User: The target is an Amphi-Trp domain-containing protein from Bacillales: MSFIYKVLVSDMELLAAALSEVNVTVAVKSGAGVVEPGGPIRAYTPNSVRIRGLSYNRELHEFRVTLEWKEQN

The starting antibody Fv, with heavy (HC) and light (LC) chains each numbered sequentially, is: VH: QVQLVQSGAEVKKPGASVKVSCKASGYTSTRYTIHWVRQAPGQGLEWMGWISLGYGTTNYAQKVQGRVTMTADTSTSTAYMDLRSLRSDDTAVYYCARREGDYGLAVWGQGTTVTVSS VL: DIVMTQTPLSLSVTPGQPASISCKSSQSLLDDFGYNLLYWYLQKPGQPPQLLIYEASKRFSGVPDRFSGSGSGTDFTLKISRVEAEDVGIYYCMQANPESYTFGQGTKVEIK

Modelled complex:
């Protein structure tokens, strides 16, 4: 099972995700995996994104929106 | 109205292991975190770590690193905490708790008493 | 790890009188958004902990307004304006961040 996802990088992308209340998953960039299984973006600054009551540093984390679930064949 | 129901009390000998379960009922998602918190008799609360369901990402408190394994079965909405090489100071009530957005750890299981004695 | 220190560790209160519990953290709990990630719990005898206050000052659903939280950064206070018999138990502060959660030692509140 795999996901196609878009990584949110720019302020415009973060704003669009926040306004649409789309579910955003957070992963550690260093490869440790997902640390936030998902929730809407509630706020962001140049340094951080707030999801489900916690702050995630934008430099250390990757913010993902699932575009499509696909079964690998 | 999520409820967390834990497995029953356990009595173990030093050196053994214990596996405690925590089943979520009511509305459930495959994308949440379950925390484990223990409390020795007459003592305070001690955070042990969390597991993110769906992805299986874990984070363990330093004190139990190397002796604990947290797993989950998303098909049954059940999280597990397996503590190995038990010592008498592992005697405690073990709680699971679910993070509820801004509220933090707002939903708690009833607790599972683990007694480690010779 | 962030160390959470509560004072006092024990408190005997005459019914109807106020109570105040201090919680100090070894590092600031104020995030980039101006929220203090500080929580207060009550553990009544024989029960799991229950959430009272989140984000330092916000009352959780169903919590009476005699409970109030205040403070910012490293110094936090839980106040009970008029202690009732049902308020007995152990109060804990907790800090949260994505990597770790830490509780204070607890404050036992009794009616005298």

Model: All structures and binding effects here are computational predictions, with no experimental measurements behind them.

User: Classify the effect of HC Arg31 to Ser on binding as increased, decreased or unchanged.

Model: Predicted binding is unchanged. In CDR-H1, the arginine only grazes target Asn23, Pro37 and Arg52. Serine settles against Pro37, but with no evident benefit, so the starting sequence remains the working design.

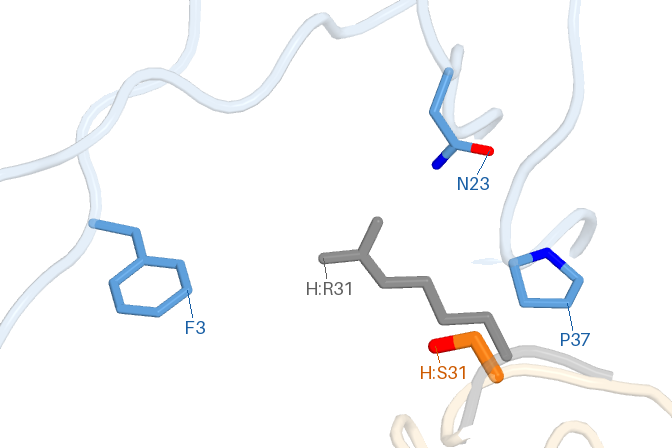
HC Arg31 to Ser, with the old side chain in gray, the new one in orange, and target Phe3, Asn23 and Pro37 in blue. These views use one predicted model apiece and draw its polar contacts as dashes; the text counts only contacts that most of the models share.

User: Could LC Tyr35 to Glu give the binder a tighter hold on the target?

Model: No, a looser hold is predicted. This CDR-L1 tyrosine lies against target Arg50, whereas glutamate hardly reaches it. An acid might seem a natural partner for arginine, but the broad face of a ring probably serves better here than a poorly placed charge. Tyrosine stays.

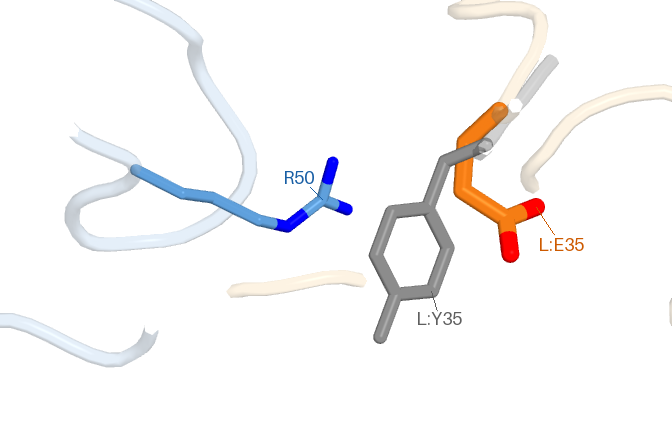
LC Tyr35 to Glu, shown with target Arg50.

User: Predict the consequence of LC Phe33 to Leu for target engagement.

Model: Probably no change in modelled engagement. The CDR-L1 phenylalanine covers target strand residues Ala43, Tyr44, Thr45, Ser48, Val49, Arg50 and Ser55. The smaller leucine gives up Ser48, Val49 and Ser55, and LC Asp32 stops resting against Ser48. New hydrogen bonds, from LC Asp31 to target Ser55 and LC Asp32 to target Thr45, may compensate. The working design keeps phenylalanine.

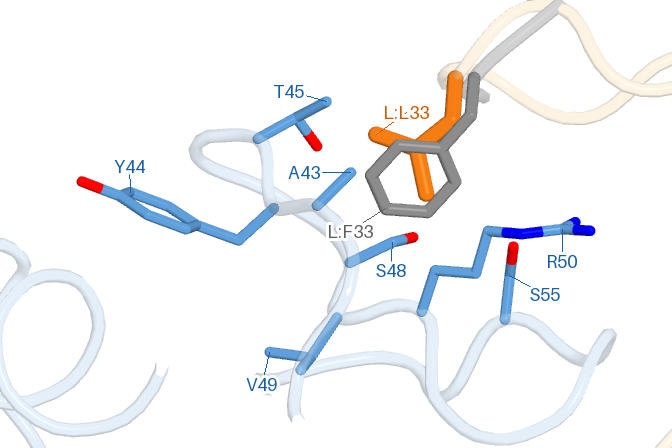
LC Phe33 to Leu, among target Ala43, Tyr44, Thr45, Ser48, Val49, Arg50 and Ser55.

User: Is binding increased, decreased or unchanged by LC Tyr101 to His?

Model: Unchanged, by prediction. The CDR-L3 tyrosine just brushes target Leu54, and histidine makes no lasting contact. HC Arg99 also loses its salt bridge to target Glu36 and its contact with the like-charged target Arg52, so a lost attraction and a relieved repulsion may offset each other. The variant is set aside.

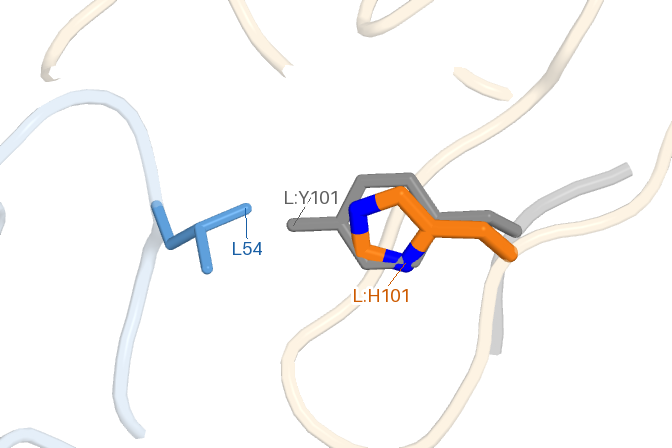
LC Tyr101 to His, shown with target Leu54.

User: Could HC Tyr55 to Phe tighten the hold?

Model: No, the computed hold stays similar. In CDR-H2, tyrosine rests against target Thr25, Val34 and Pro37. Phenylalanine keeps Thr25 and Val34 but loses Pro37. The hydroxyl appears dispensable while the ring remains, though removing it offers no advantage, and tyrosine is retained.

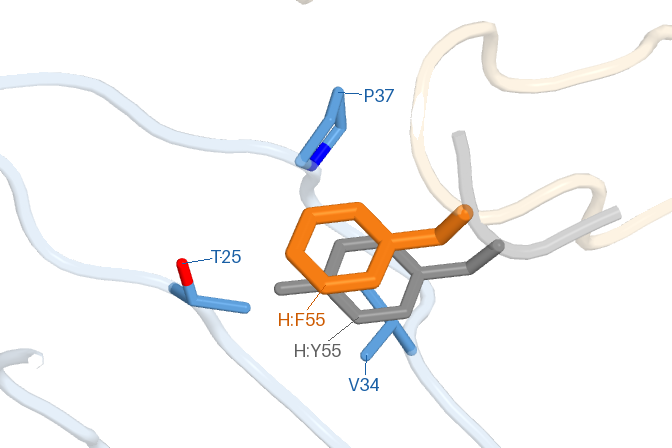
HC Tyr55 to Phe, beside target Thr25, Val34 and Pro37.

User: What would HC Ser52 to Val do to target engagement?

Model: Stronger engagement is predicted. This CDR-H2 serine has no persistent contact with the target, while valine nestles against target Val35 and Pro37. Both are nonpolar loop residues, so the gain plausibly comes from covering them with a compact hydrophobic side chain. HC Val52 joins the working design.

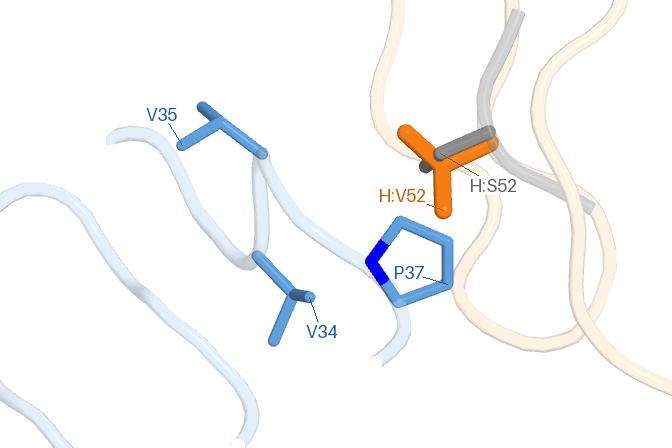
HC Ser52 to Val, beside target Val34, Val35 and Pro37.

User: On that background, classify the effect of HC Thr57 to Ser on binding.

Model: Predicted binding is increased. Either residue at this CDR-H2 position touches target Val34 and hydrogen bonds to its backbone. Serine drops the contact with target Gly33, and LC Asp31 loses a salt bridge to target Arg50, but HC Val52 now reaches Val34 too. Removing threonine's methyl group may let the two loops fit together more closely. The working design now carries HC Val52 and Ser57.

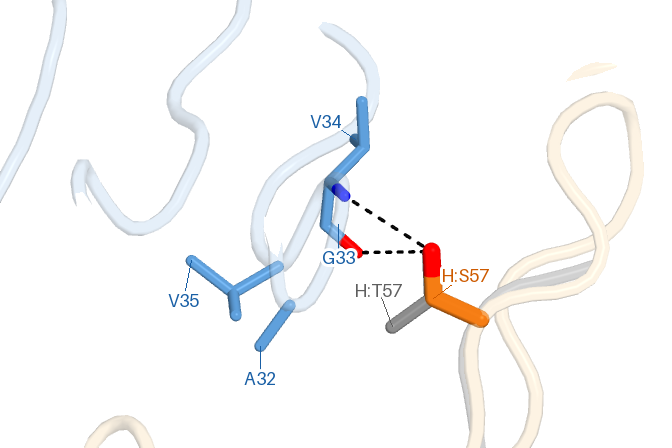
HC Thr57 to Ser, alongside target Ala32, Gly33, Val34 and Val35.

User: Could HC Asp102 to Glu give a tighter hold?

Model: No, a similar hold is expected. The CDR-H3 aspartate forms a salt bridge with target Arg50 and a hydrogen bond to the backbone of target Gly53. The longer glutamate trades these for a hydrogen bond between its own backbone and that of target Arg52. Meanwhile, HC Arg99 pairs with target Glu36 and HC Ser57 meets target Gly33, perhaps evening out the exchange. Aspartate stays.

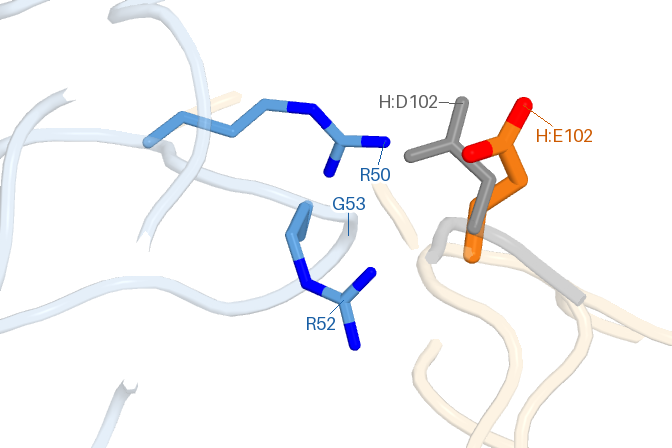
HC Asp102 to Glu, shown with target Arg50, Arg52 and Gly53.

User: Predict the consequence of HC Arg31 to Ser in the current working design.

Model: Again, probably no change in modelled engagement. Serine turns a glancing contact with target Pro37 into a closer one, and LC Asp31 regains its salt bridge to target Arg50. Neither seems to add much, and the substitution is not carried forward.

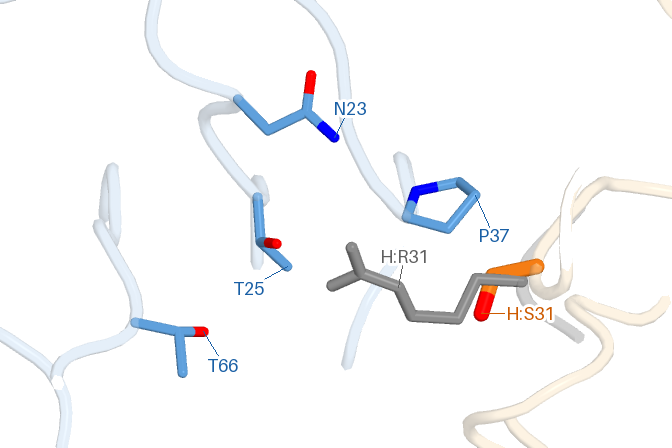
HC Arg31 to Ser, shown with target Asn23, Thr25, Pro37 and Thr66.

User: How would you classify the effect of HC Tyr55 to Ser on binding?

Model: Sharply decreased, in the prediction. Tyrosine lies across target Val34 and Pro37, but serine reaches only Val34. LC Asp31 also parts from target Ser55, although HC Arg99 gains a salt bridge to target Glu36 and LC Pro98 meets target Leu54. Since phenylalanine is tolerated in the starting design, the missing ring is the likely cause. The working design keeps tyrosine.

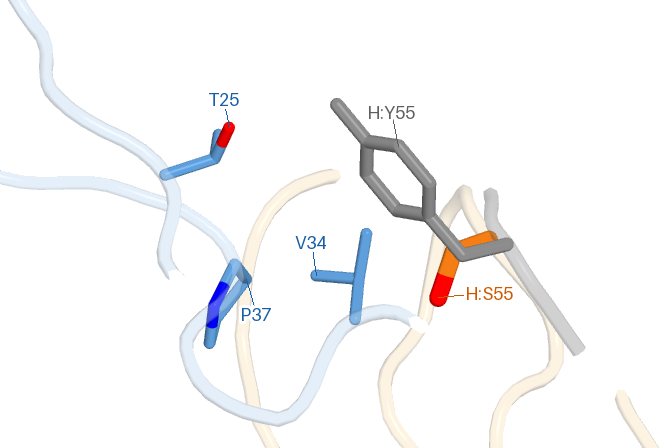
HC Tyr55 to Ser, beside target Thr25, Val34 and Pro37.

User: Might HC Arg31 to Gly tighten the binder's hold?

Model: No, the predicted hold stays similar. Arginine and glycine both merely skim target Pro37. That the whole side chain and its charge can go suggests they contribute little to this interface. The working design stays as it is.

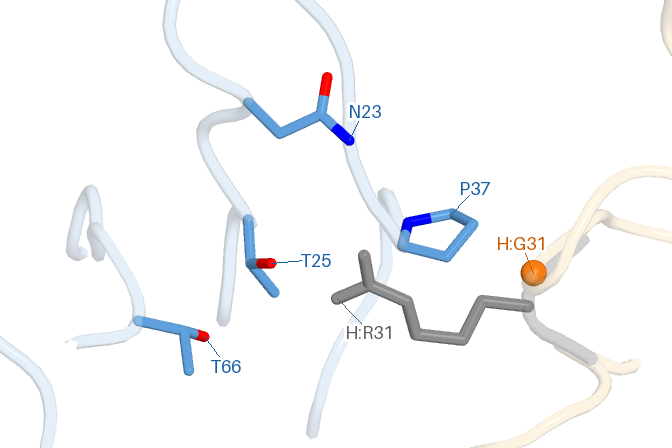
HC Arg31 to Gly, shown with target Asn23, Thr25, Pro37 and Thr66.

User: What does HC Arg31 to Leu mean for engagement?

Model: No change is expected. Leucine sits against target Pro37 more fully than arginine does, a reasonable nonpolar pairing. As with serine, though, closer contact from this apparently peripheral position brings no clear gain, so arginine remains.

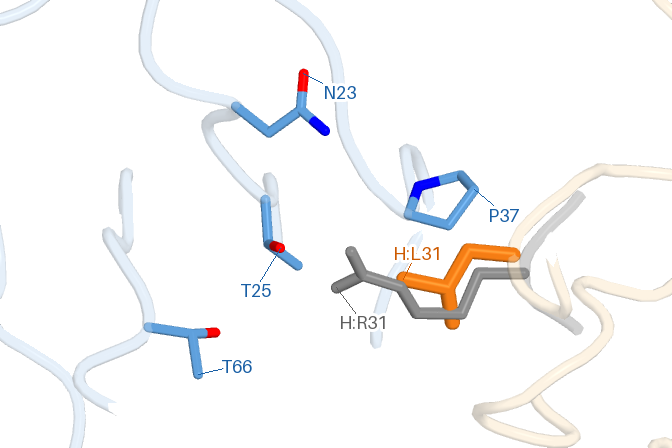
HC Arg31 to Leu, shown with target Asn23, Thr25, Pro37 and Thr66.

User: Classify the effect of HC Tyr55 to Thr on binding.

Model: Computed binding is greatly decreased. Threonine keeps tyrosine's contact with target Val34 but not Pro37, and HC Val52 loses touch with Val34. Salt bridges appear from HC Arg99 to target Glu36 and LC Asp31 to target Arg50, without rescuing the variant. A short, branched side chain probably cannot replace the ring's flat surface, and the substitution is dropped.

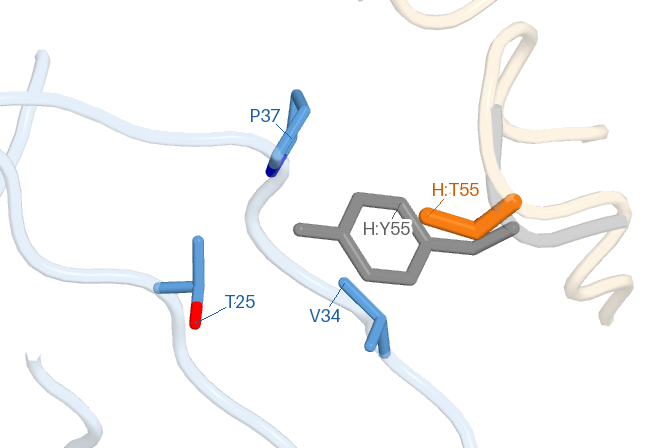
HC Tyr55 to Thr, beside target Thr25, Val34 and Pro37.

User: Could LC Tyr35 to Phe give a tighter hold on the target?

Model: No, the modelled hold is about the same. Phenylalanine lies against target Arg50 as tyrosine does, while HC Ser57 picks up target Gly33 and LC Asp31 pairs with Arg50. Taken with the glutamate variant, this suggests that the ring matters more than the hydroxyl, possibly through a cation–π interaction. Tyrosine is retained.

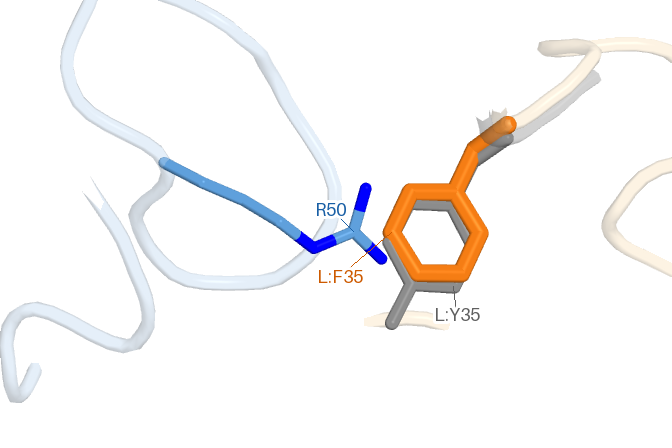
LC Tyr35 to Phe, shown with target Arg50.

User: Predict the consequence of HC Thr33 to Gln for target engagement.

Model: The prediction is for no change. The CDR-H1 threonine lightly touches target Val35 and Pro37, whereas the longer glutamine hydrogen bonds to the Val35 backbone. HC Ser57 also meets target Gly33, and salt bridges link HC Arg99 to target Glu36 and LC Asp31 to target Arg50. The contacts do not explain why these additions bring no gain. Threonine stays.

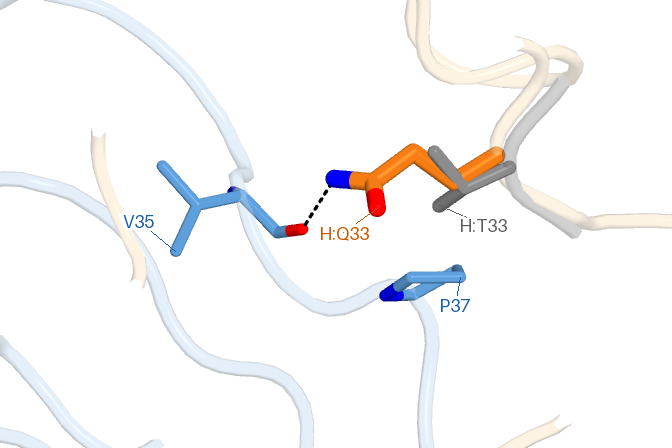
HC Thr33 to Gln, beside target Val35 and Pro37.

User: Does HC Tyr55 to Gln leave binding increased, decreased or unchanged?

Model: A large decrease is predicted. Glutamine maintains the contact with target Val34 and loses Pro37, while HC Arg99 gains its salt bridge to target Glu36. Phenylalanine also loses Pro37, at no apparent cost, so that contact alone is an unlikely explanation. More probably, a flexible polar side chain covers this nonpolar patch less well than a ring. Tyrosine is kept.

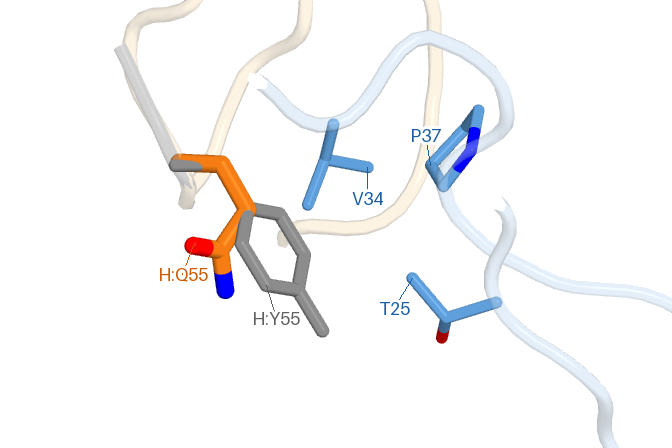
HC Tyr55 to Gln, beside target Thr25, Val34 and Pro37.

User: Which design is best overall?

Model: The working design with HC Ser52 to Val and HC Thr57 to Ser is predicted to bind far better than the start, and its interface is modelled with confidence. Its sequence is: VH: QVQLVQSGAEVKKPGASVKVSCKASGYTSTRYTIHWVRQAPGQGLEWMGWIVLGYGSTNYAQKVQGRVTMTADTSTSTAYMDLRSLRSDDTAVYYCARREGDYGLAVWGQGTTVTVSS VL: DIVMTQTPLSLSVTPGQPASISCKSSQSLLDDFGYNLLYWYLQKPGQPPQLLIYEASKRFSGVPDRFSGSGSGTDFTLKISRVEAEDVGIYYCMQANPESYTFGQGTKVEIK

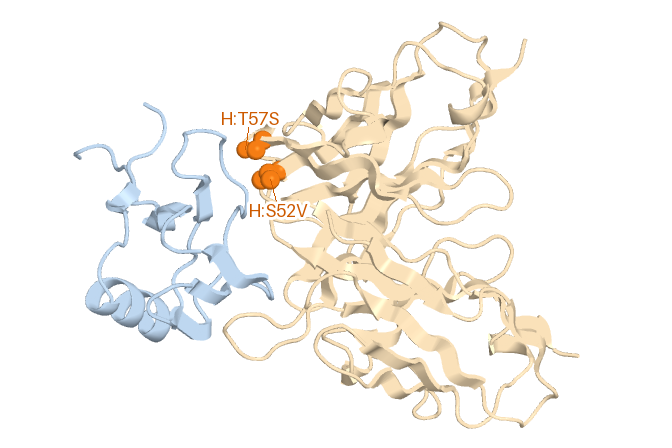
The whole final complex, with the target in pale blue, the binder in pale orange, and the substituted HC Val52 and Ser57 side chains as orange spheres.

User: What does this target want from a binder?

Model: The predictions favor snug, largely nonpolar coverage of the target loop at Val34, Val35 and Pro37. CDR-H2 supplies it with HC Trp50 against Val35, a compact hydrophobic valine at HC position 52 and an aromatic ring at HC position 55. At HC position 57, serine is preferred to the bulkier threonine and still hydrogen bonds to the target backbone.

On the strands, the favored design surrounds target Arg50 with rings from LC Phe33 and Tyr35 and acids from HC Asp102 and LC Glu55. Leucine is tolerated at LC position 33, phenylalanine at LC position 35 and glutamate at HC position 102. HC Arg99 and LC Asp31, Asp32 and Pro98 add contacts nearby, though their preferences, like those of HC Trp50 and LC Glu55, are untested.

Above all, the predictions argue against replacing the ring at HC position 55 with a polar, nonaromatic side chain, and they also disfavor glutamate at LC position 35. They offer little reward for varying HC Arg31, and an extra hydrogen bond or salt bridge is not by itself a sign of stronger predicted binding.